Side-chain changes in a minibinder against an actinomycete CBM13 domain-containing protein

The binder covers two stretches of strand and their neighbouring loops, including the start of the chain, on an alpha-galactosidase CBM13 domain-containing protein from Actinomycetes. This surface mixes nonpolar side chains with acidic and basic ones. All structures and binding outcomes here are computed from modelled interfaces rather than measured.

Target sequence: MRNIGGSEQAAMVFPDVVVPDGGEHTLYLDYTVNGTRSFQVSVNGGPAAKVTVTDTGNTTPRTTSLPVTLKPGANTIRISNDTESAPDLDRISVS

Starting minibinder, 63 residues: DLPFDRPLTRAEVAALLEELRARDGDWRLPPMQLPSGRPGPAFKWTDPDRPGVQEFRPIRLVD

Backbone model:
């Protein structure tokens, strides 16, 4: 998904991340990027974590991951970058 | 595999969802917010054997 970032409004928001148990989970981001760019990741309106990645513009996605704290039931995950373009996001996964 | 490199029509999304459900797993189309500010679907897969394990693949729709 292109066009994430450069402003607060240019975000992707996943409102239906459902888990049976609260606590620490792993969020995986599959992305493509040419150069060095960052995602901002927030959960349930919480503080954003910055995830910085570097690649050569390959069309094959790479994967990065970060810990996230989720509540039981539905969670909202927001992928953004308020100040510059983020990497292109192919998919997210939770485990 | 899903065609992520172009916008899809609603008919293409519906056909692909049926194909995915016929093959494997719990596939759904929950809403999400796109970078344009518009709502759009994502393909959601949920692992039938591991609760809470899930994947979201965002979709752009043809206007």
């Amino acid at each position: 998904m292109r066009n994430i970032g450069g402003s607060e409004q240019a975000a992707m928001v996943f409102p239906d991340v459902v888990v049976p148990d609260g606590g620490e989970h792993t969020l995986y981001l599959d992305y493509t990027v040419n150069g060095t760019r960052s995602f901002q990741v927030s959960v349930n309106g919480g503080p954003a974590a910055k995830v910085t990645v570097t690649d050569t513009g390959n069309t094959t996605p790479r994967t990065t991951s970060l810990p996230v704290t989720l509540k039981p039931g539905a969670n909202t995950i927001r992928i953004s970058n308020d100040t510059e373009s983020a990497p292109d996001l192919d998919r997210i996964s939770v485990s | 595999d899903l065609p992520f490199d172009r916008p899809l029509t609603r008919a293409e999304v519906a056909a692909l969802l049926e194909e995915l459900r016929a093959r494997d797993g719990d596939w759904r189309l929950p809403p999400m917010q796109l970078p344009s500010g518009r709502p759009g679907p994502a393909f959601k897969w949920t692992d039938p054997d591991r609760p809470g394990v899930q994947e979201f693949r965002p979709i752009r729709l043809v206007d």

Two binder strands pair with the target through backbone hydrogen bonds. In the first strand, Gln33 bonds to target Val13, and in the third, Gln54 and Phe56 bond to target Val94 and Ile92. Each candidate makes one change to the best binder so far, called the parent, and is compared with it.

Lys44His replaces a lysine in the binder's second strand that forms a salt bridge with target Asp16 and a hydrogen bond to its backbone. The predicted effect on binding is neutral, and the parent stays. His44 has no steady target contact. Binder Pro30 and Phe56 also lose target Asp16, and Gln54 loses target Val17, while Pro58 gains target Met1. The contacts do not explain why these losses cost so little.

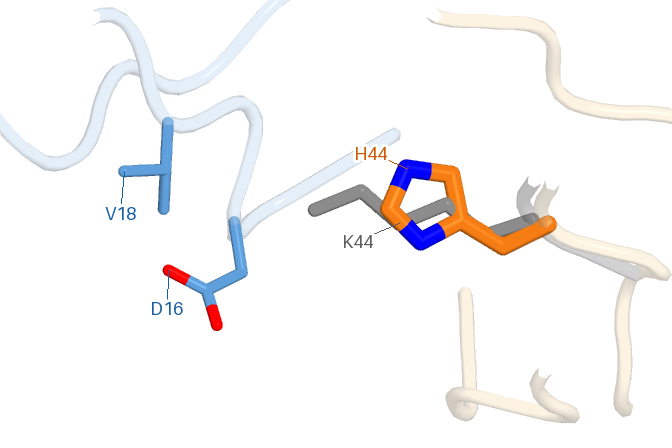
Lys44His beside target Asp16 and Val18, with the old side chain in gray, the new one in orange and target residues in blue. Here and below, any dashes link polar atoms that lie close in one sampled model; a bond that most other predictions lack is treated as absent in the text.

Trp45Arg alters the next residue in that strand, which has no steady contact with the target. The change is a predicted loss for binding and is dropped. Arg45 does not engage the target either, and binder Gln54 loses its contact with target Val17. The tryptophan may help support the binder's own fold.

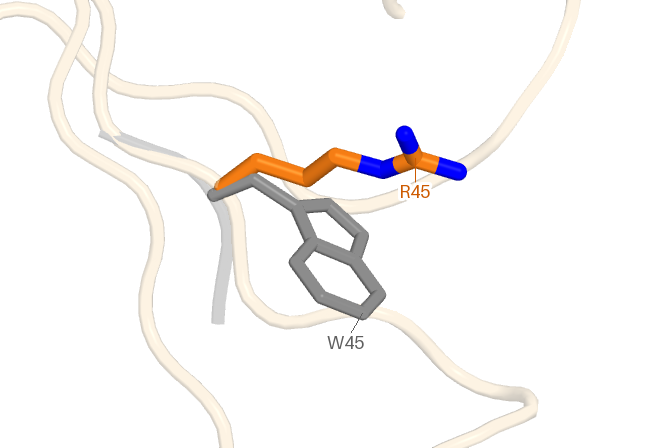
Trp45Arg, with no target residue close enough to be drawn.

Phe4Trp enlarges an aromatic residue in a binder loop that makes no lasting target contact. From what the model says, it likely has no effect on binding, so the parent is retained. Trp4 also finds no partner, which suggests that the larger ring adds nothing to the interface.

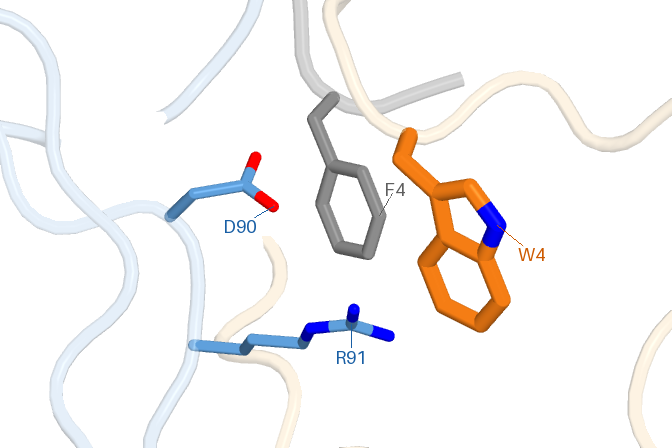
Phe4Trp, shown with target Asp90 and Arg91.

Pro35His replaces a binder loop proline that nestles among target Met1, Asn3, Ile4, Ala10 and Met12. The computed effect on binding is negative, and proline stays. His35 touches target Asn3 and hydrogen-bonds to its backbone. New backbone bonds join binder His35 and Ser36 to target Ala11 and Gln9, and binder Leu34 meets target Met12. These gains apparently fail to replace the proline's fit against the nonpolar side chains.

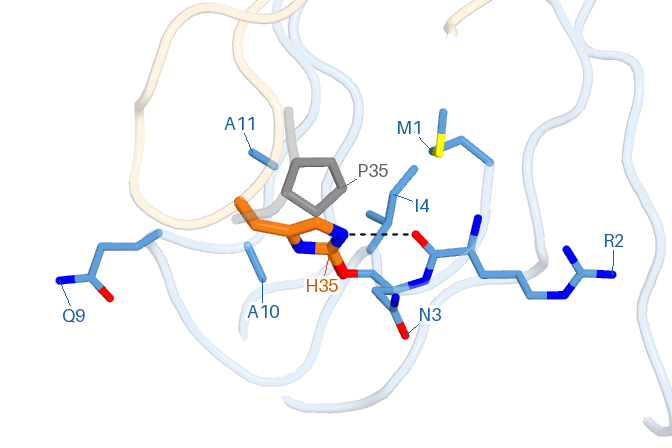
Pro35His among target Met1 to Ile4 and Gln9 to Ala11.

Pro35Trp puts the largest side chain in place of the same proline, within the same cluster of target residues. It amounts to a large predicted loss for binding and is not kept. Trp35 lies against target Arg2, Asn3 and Met12 but lacks the contacts with Met1, Ile4 and Ala10, while binder Ser36 again bonds to the backbone of target Gln9. The indole is probably too bulky to settle where the compact proline ring sits.

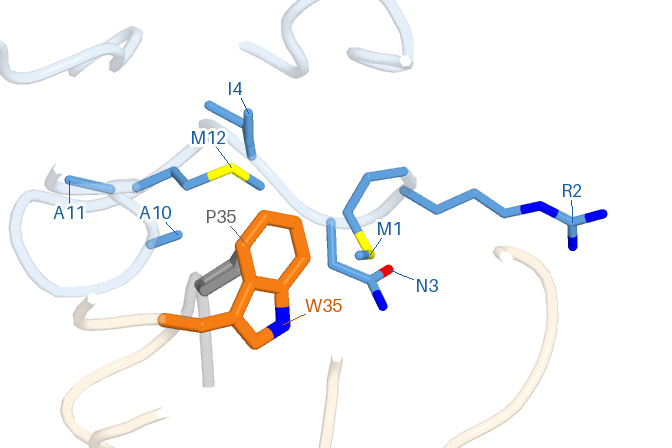
Pro35Trp among target Met1 to Ile4 and Ala10 to Met12.

Pro30Val changes a residue in the binder's first strand that rests against target Asp16. According to the model, it likely enhances binding, and this candidate becomes the parent. Val30 only grazes Asp16, so the contacts do not account for the gain. One possibility is that valine, which is beta-branched and has the backbone NH that proline lacks, suits the strand better.

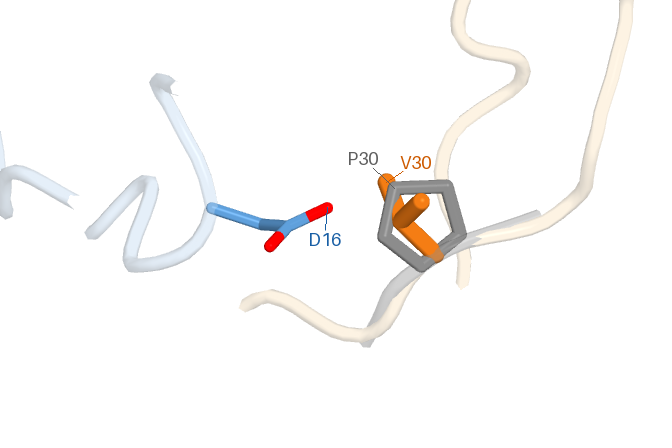
Pro30Val beside target Asp16.

Ile59Val shortens a loop residue just past the binder's third strand, where isoleucine has no steady target contact. The modelled effect on binding is neutral, and the change is left out. Val59 merely brushes target Met1, so the missing methyl group probably matters little to the interface.

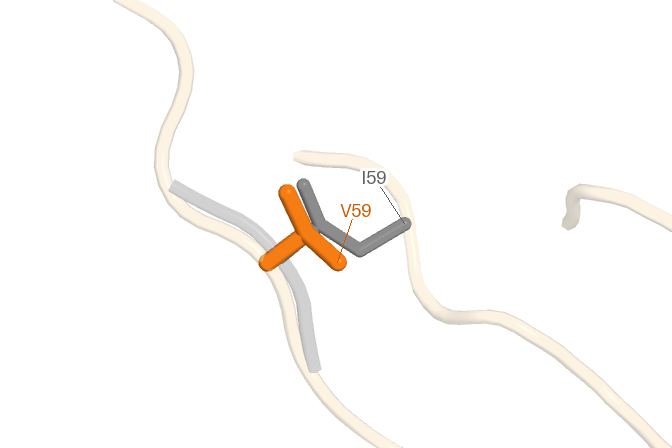
Ile59Val, with no target residue near enough to appear.

Pro31Tyr replaces a first-strand proline that has only a glancing contact with target Pro15. In the prediction this is a non-event for binding, and the parent stands. Tyr31 comes no more firmly against Pro15, and binder Phe56 loses its contact with target Asp16. The aromatic ring seems to find no useful surface to cover.

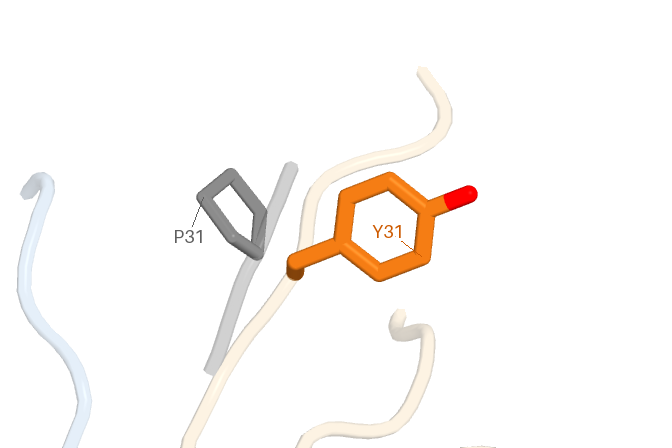
Pro31Tyr, with no target residue within drawing range.

Glu55Lys reverses the charge of a third-strand residue that lies against target Arg91 and forms a salt bridge with it. The model indicates that this likely diminishes binding, so glutamate is retained. Lys55 only skims target Ile92 and Ser93, and binder Gln54 loses target Val17. Binder Arg57 gains a salt bridge with target Asp90 and a hydrogen bond to its backbone, but these apparently do not offset the lost pairing with Arg91.

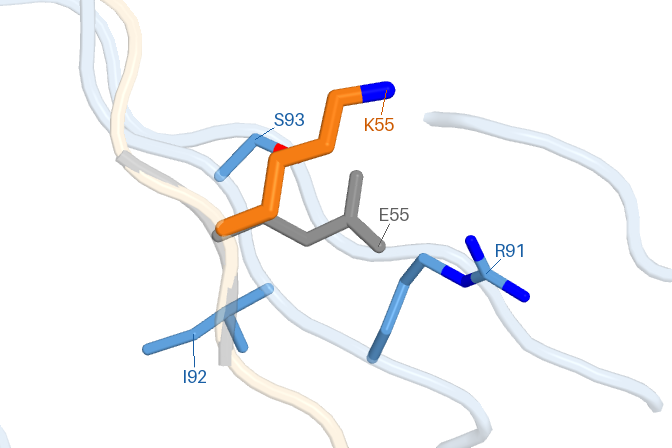
Glu55Lys beside target Arg91, Ile92 and Ser93.

Gly40Ser adds a small polar side chain at a second-strand position with no steady target contact. The predicted effect on binding is positive, and the parent now carries Pro30Val+Gly40Ser. Ser40 makes no steady contact either, so the interface offers no direct explanation. Serine allows fewer backbone conformations than glycine and may help the strand hold its shape.

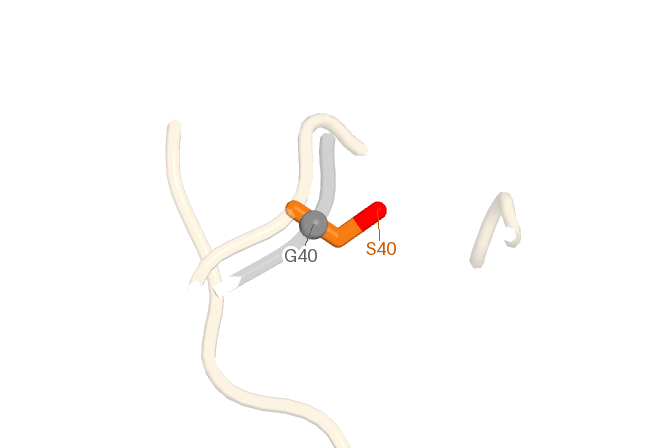
Gly40Ser, with no target residue close enough to be shown.

Gln33Thr alters the first-strand residue that touches target Val13 and pairs with its backbone. The change makes no clear difference to predicted binding and is not carried forward. Thr33 preserves both interactions, probably because the hydrogen bond uses only main-chain atoms and threonine is comfortable in a strand.

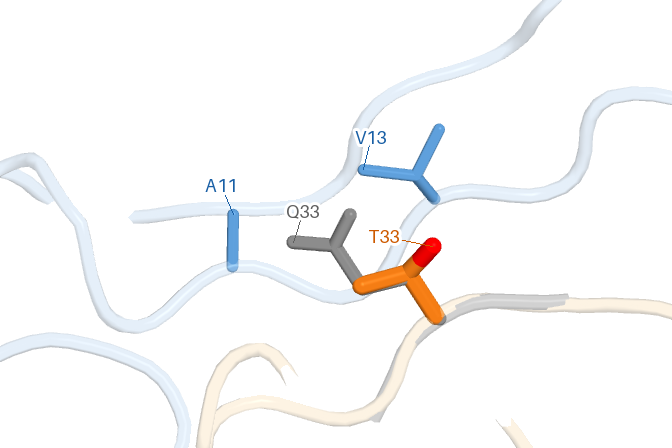
Gln33Thr beside target Ala11 and Val13.

Pro35Ile puts a branched nonpolar side chain in place of the proline that contacts target Met1, Asn3, Ile4, Ala10 and Met12. From what the model says, it likely weakens binding, and the parent is unchanged. Ile35 keeps Asn3, Ile4 and Ala10 and adds a backbone bond to target Ala11, but it loses both methionines. Binder Val30 also loses the contact it makes with target Asp16 in this parent. Taken with histidine and tryptophan, the result suggests that the site favors proline's compact shape and constrained backbone over nonpolar character alone.

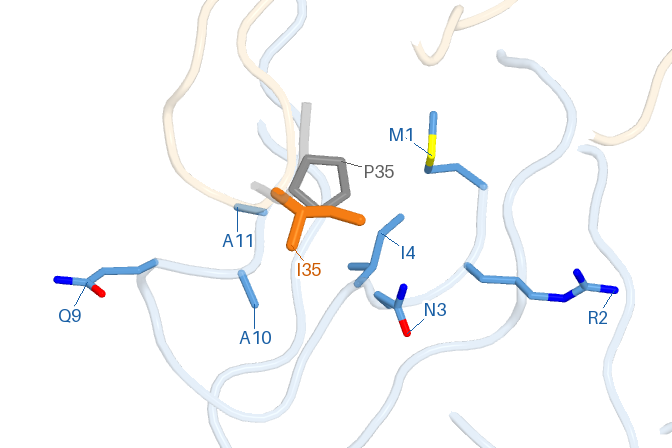
Pro35Ile among target Met1 to Ile4 and Gln9 to Ala11.

Lys44Gln removes the charge from the lysine that engages both the carboxylate and the backbone of target Asp16. The computed effect on binding is negative, and lysine stays. Gln44 has no steady target contact, binder Val30 and Phe56 lose Asp16, and binder Pro51 loses target Pro20. Histidine gives up the same salt bridge in an earlier parent at no clear cost, so that loss alone is an incomplete explanation. The additional loosening at Pro20, or the different parent, may contribute.

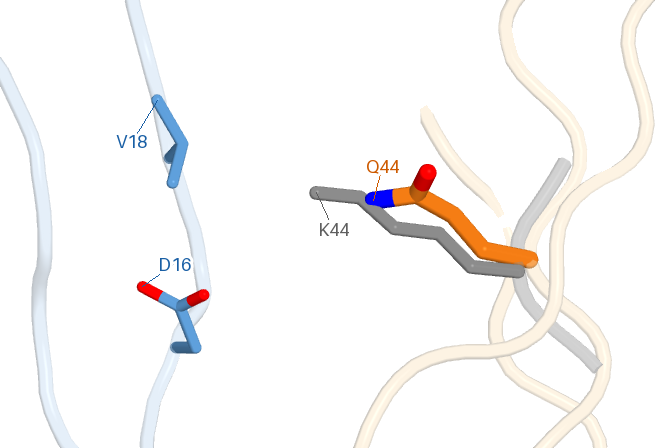
Lys44Gln beside target Asp16 and Val18.

Phe56Glu places an acid in the third strand, where phenylalanine sits among target Phe14, Asp16, Val17 and Ile92 and pairs with the Ile92 backbone. The result is a large loss for predicted binding, and the candidate is discarded. The model cannot place this binder on the target reliably, so its contacts are unknown. A carboxylate would probably be costly to bury in a mostly nonpolar site next to the negative charge of Asp16.

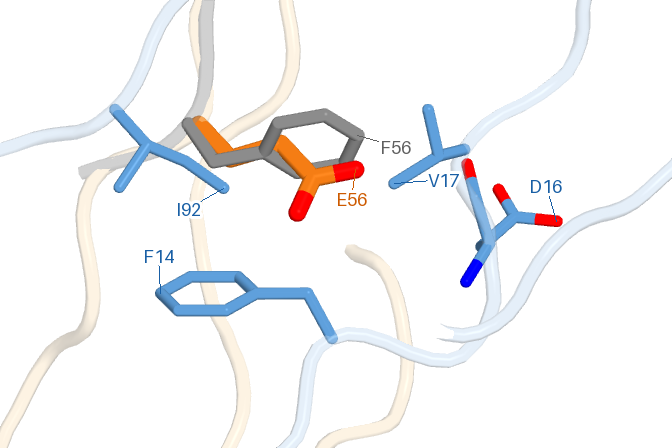
Phe56Glu laid onto the parent's pose, with target Phe14, Asp16, Val17 and Ile92.

Gln54Pro replaces a third-strand glutamine that hydrogen-bonds to the backbone of target Val18, and that both touches target Val94 and pairs with its backbone. According to the model, binding is likely much weaker, and the change is dropped. Of these interactions, Pro54 retains only a backbone bond to Val94. Binder Val30 and Lys44 both lose target Asp16, although Glu55 gains target Ser93. Proline cannot donate a hydrogen bond, and its ring may also distort the strand enough to disturb neighbouring contacts.

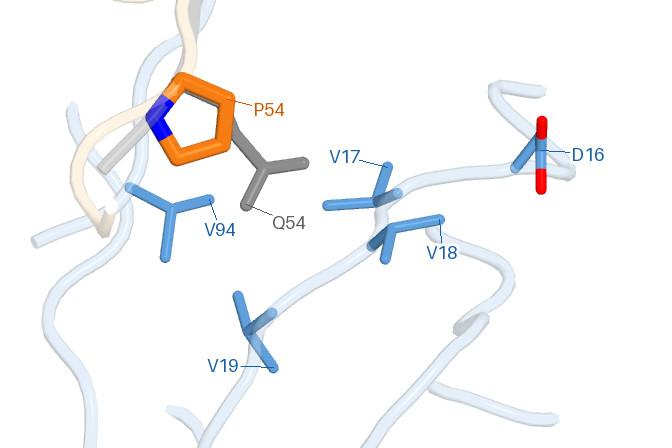
Gln54Pro with target Asp16 to Val19 and Val94.

Gln54Ile exchanges the same glutamine, the link to target Val18 and Val94, for a branched hydrocarbon side chain. The modelled effect on binding is negative, so glutamine remains. Ile54 keeps the backbone pairing and lies against target Val17 and Val94, but the bond to Val18 is gone and binder Pro51 loses target Pro20. Both replacements point to a role for the glutamine amide, with isoleucine perhaps costing less because it suits a strand.

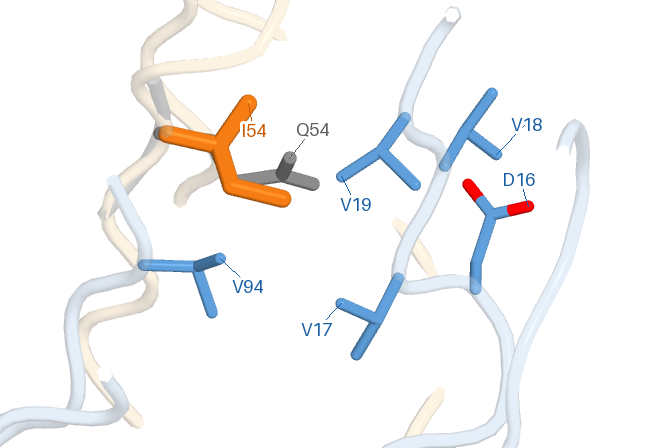
Gln54Ile with target Asp16 to Val19 and Val94.

Pro51Ser changes a binder loop residue that rests against target Pro20. It is a predicted loss for binding and is not adopted. Ser51 makes only faint contact with Pro20. The small polar side chain probably covers the target ring less well, and it may leave the loop more flexible.

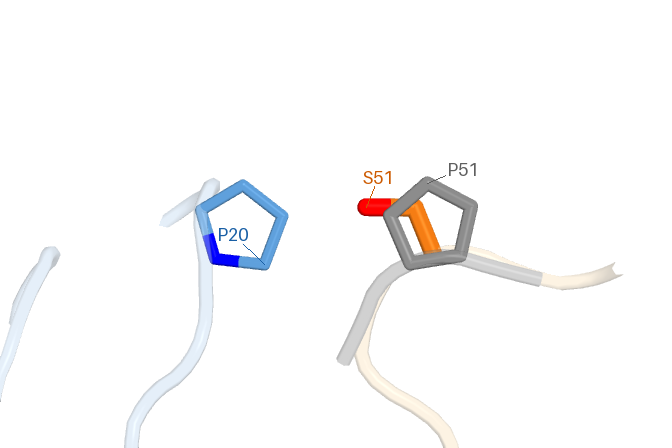
Pro51Ser beside target Pro20.

Asp5Trp puts a large aromatic group at a binder loop position that only grazes target Arg2. The model suggests that it likely has no effect on binding, and the parent stays. Trp5 has no steady target contact, and the aspartate seems too peripheral for its charge to have contributed much.

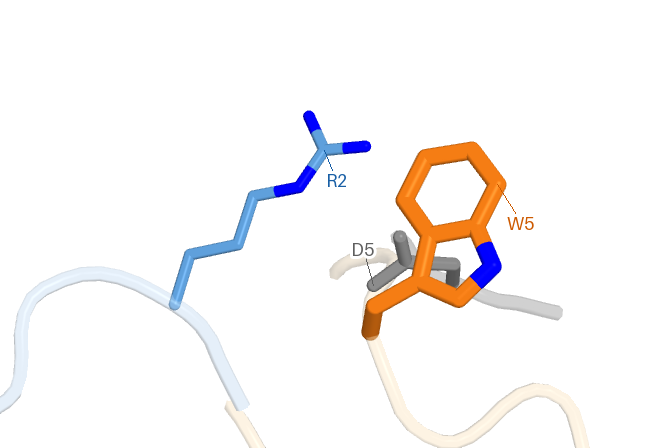
Asp5Trp, shown with target Arg2.

Glu55Leu substitutes a nonpolar side chain for the glutamate that touches target Arg91 and pairs with its charge. The predicted effect on binding is strongly negative, and the change is rejected. Leu55 lies against target Ser93 instead. Binder Trp45 now meets Arg91, and binder Arg57 touches target Asp90 and bonds to its backbone, while Val30 and Lys44 lose target Asp16. As with lysine, losing the Arg91 salt bridge is the likely cost. Leucine may fare worse because the Asp16 contacts also go and no salt bridge forms with Asp90.

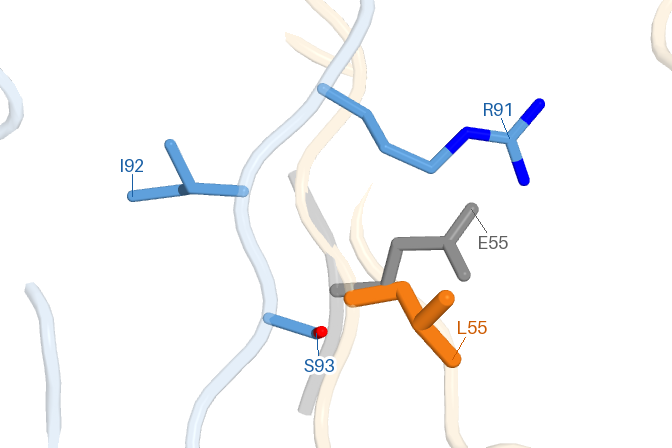
Glu55Leu beside target Arg91, Ile92 and Ser93.

The best design overall carries Pro30Val+Gly40Ser. Its predicted binding is far better than that of the starting design, and its interface is modelled with confidence.

Final sequence: DLPFDRPLTRAEVAALLEELRARDGDWRLVPMQLPSGRPSPAFKWTDPDRPGVQEFRPIRLVD

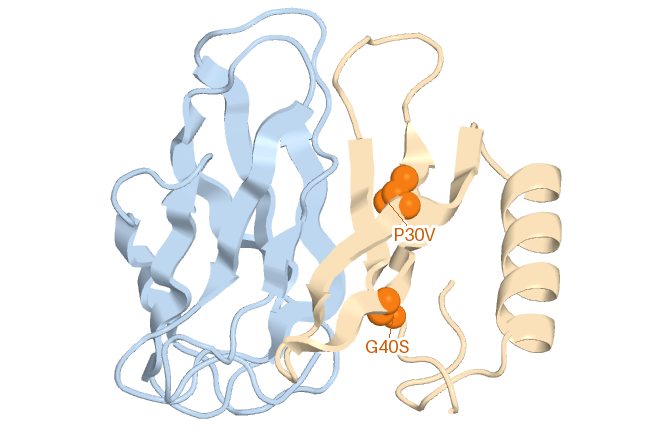
The whole final complex, with the target in pale blue, the binder in pale orange and the side chains of binder Val30 and Ser40 as orange spheres.

The predictions favor a binder that pairs its strands with the target backbone at Val13, Ile92 and Val94. On the binder's third strand, they favor an aromatic ring at position 56 against target Phe14, Val17 and Ile92, an acid at 55 facing target Arg91, and a glutamine amide at 54 reaching the backbone of target Val18. In the loops, they favor compact prolines at 35, against the start of the target chain, and at 51, against target Pro20. Lysine at 44 suits target Asp16, though histidine is tolerated in the starting design, and position 33 accepts glutamine or threonine. Binder Met32 and Pro58 cover target Met12 and Phe14, but their preferences are untested.

Both predicted gains come from replacing a proline or glycine in a strand, at positions 30 and 40, and may reflect a better-formed binder, although tyrosine in place of Pro31 brings no benefit. Larger rings at the peripheral positions 4 and 5 likewise add nothing. The predictions weigh against arginine in place of Trp45, glutamine at 44, serine at 51 and larger side chains at 35, and most heavily against tryptophan at 35, proline at 54, leucine at 55 and an acid at 56.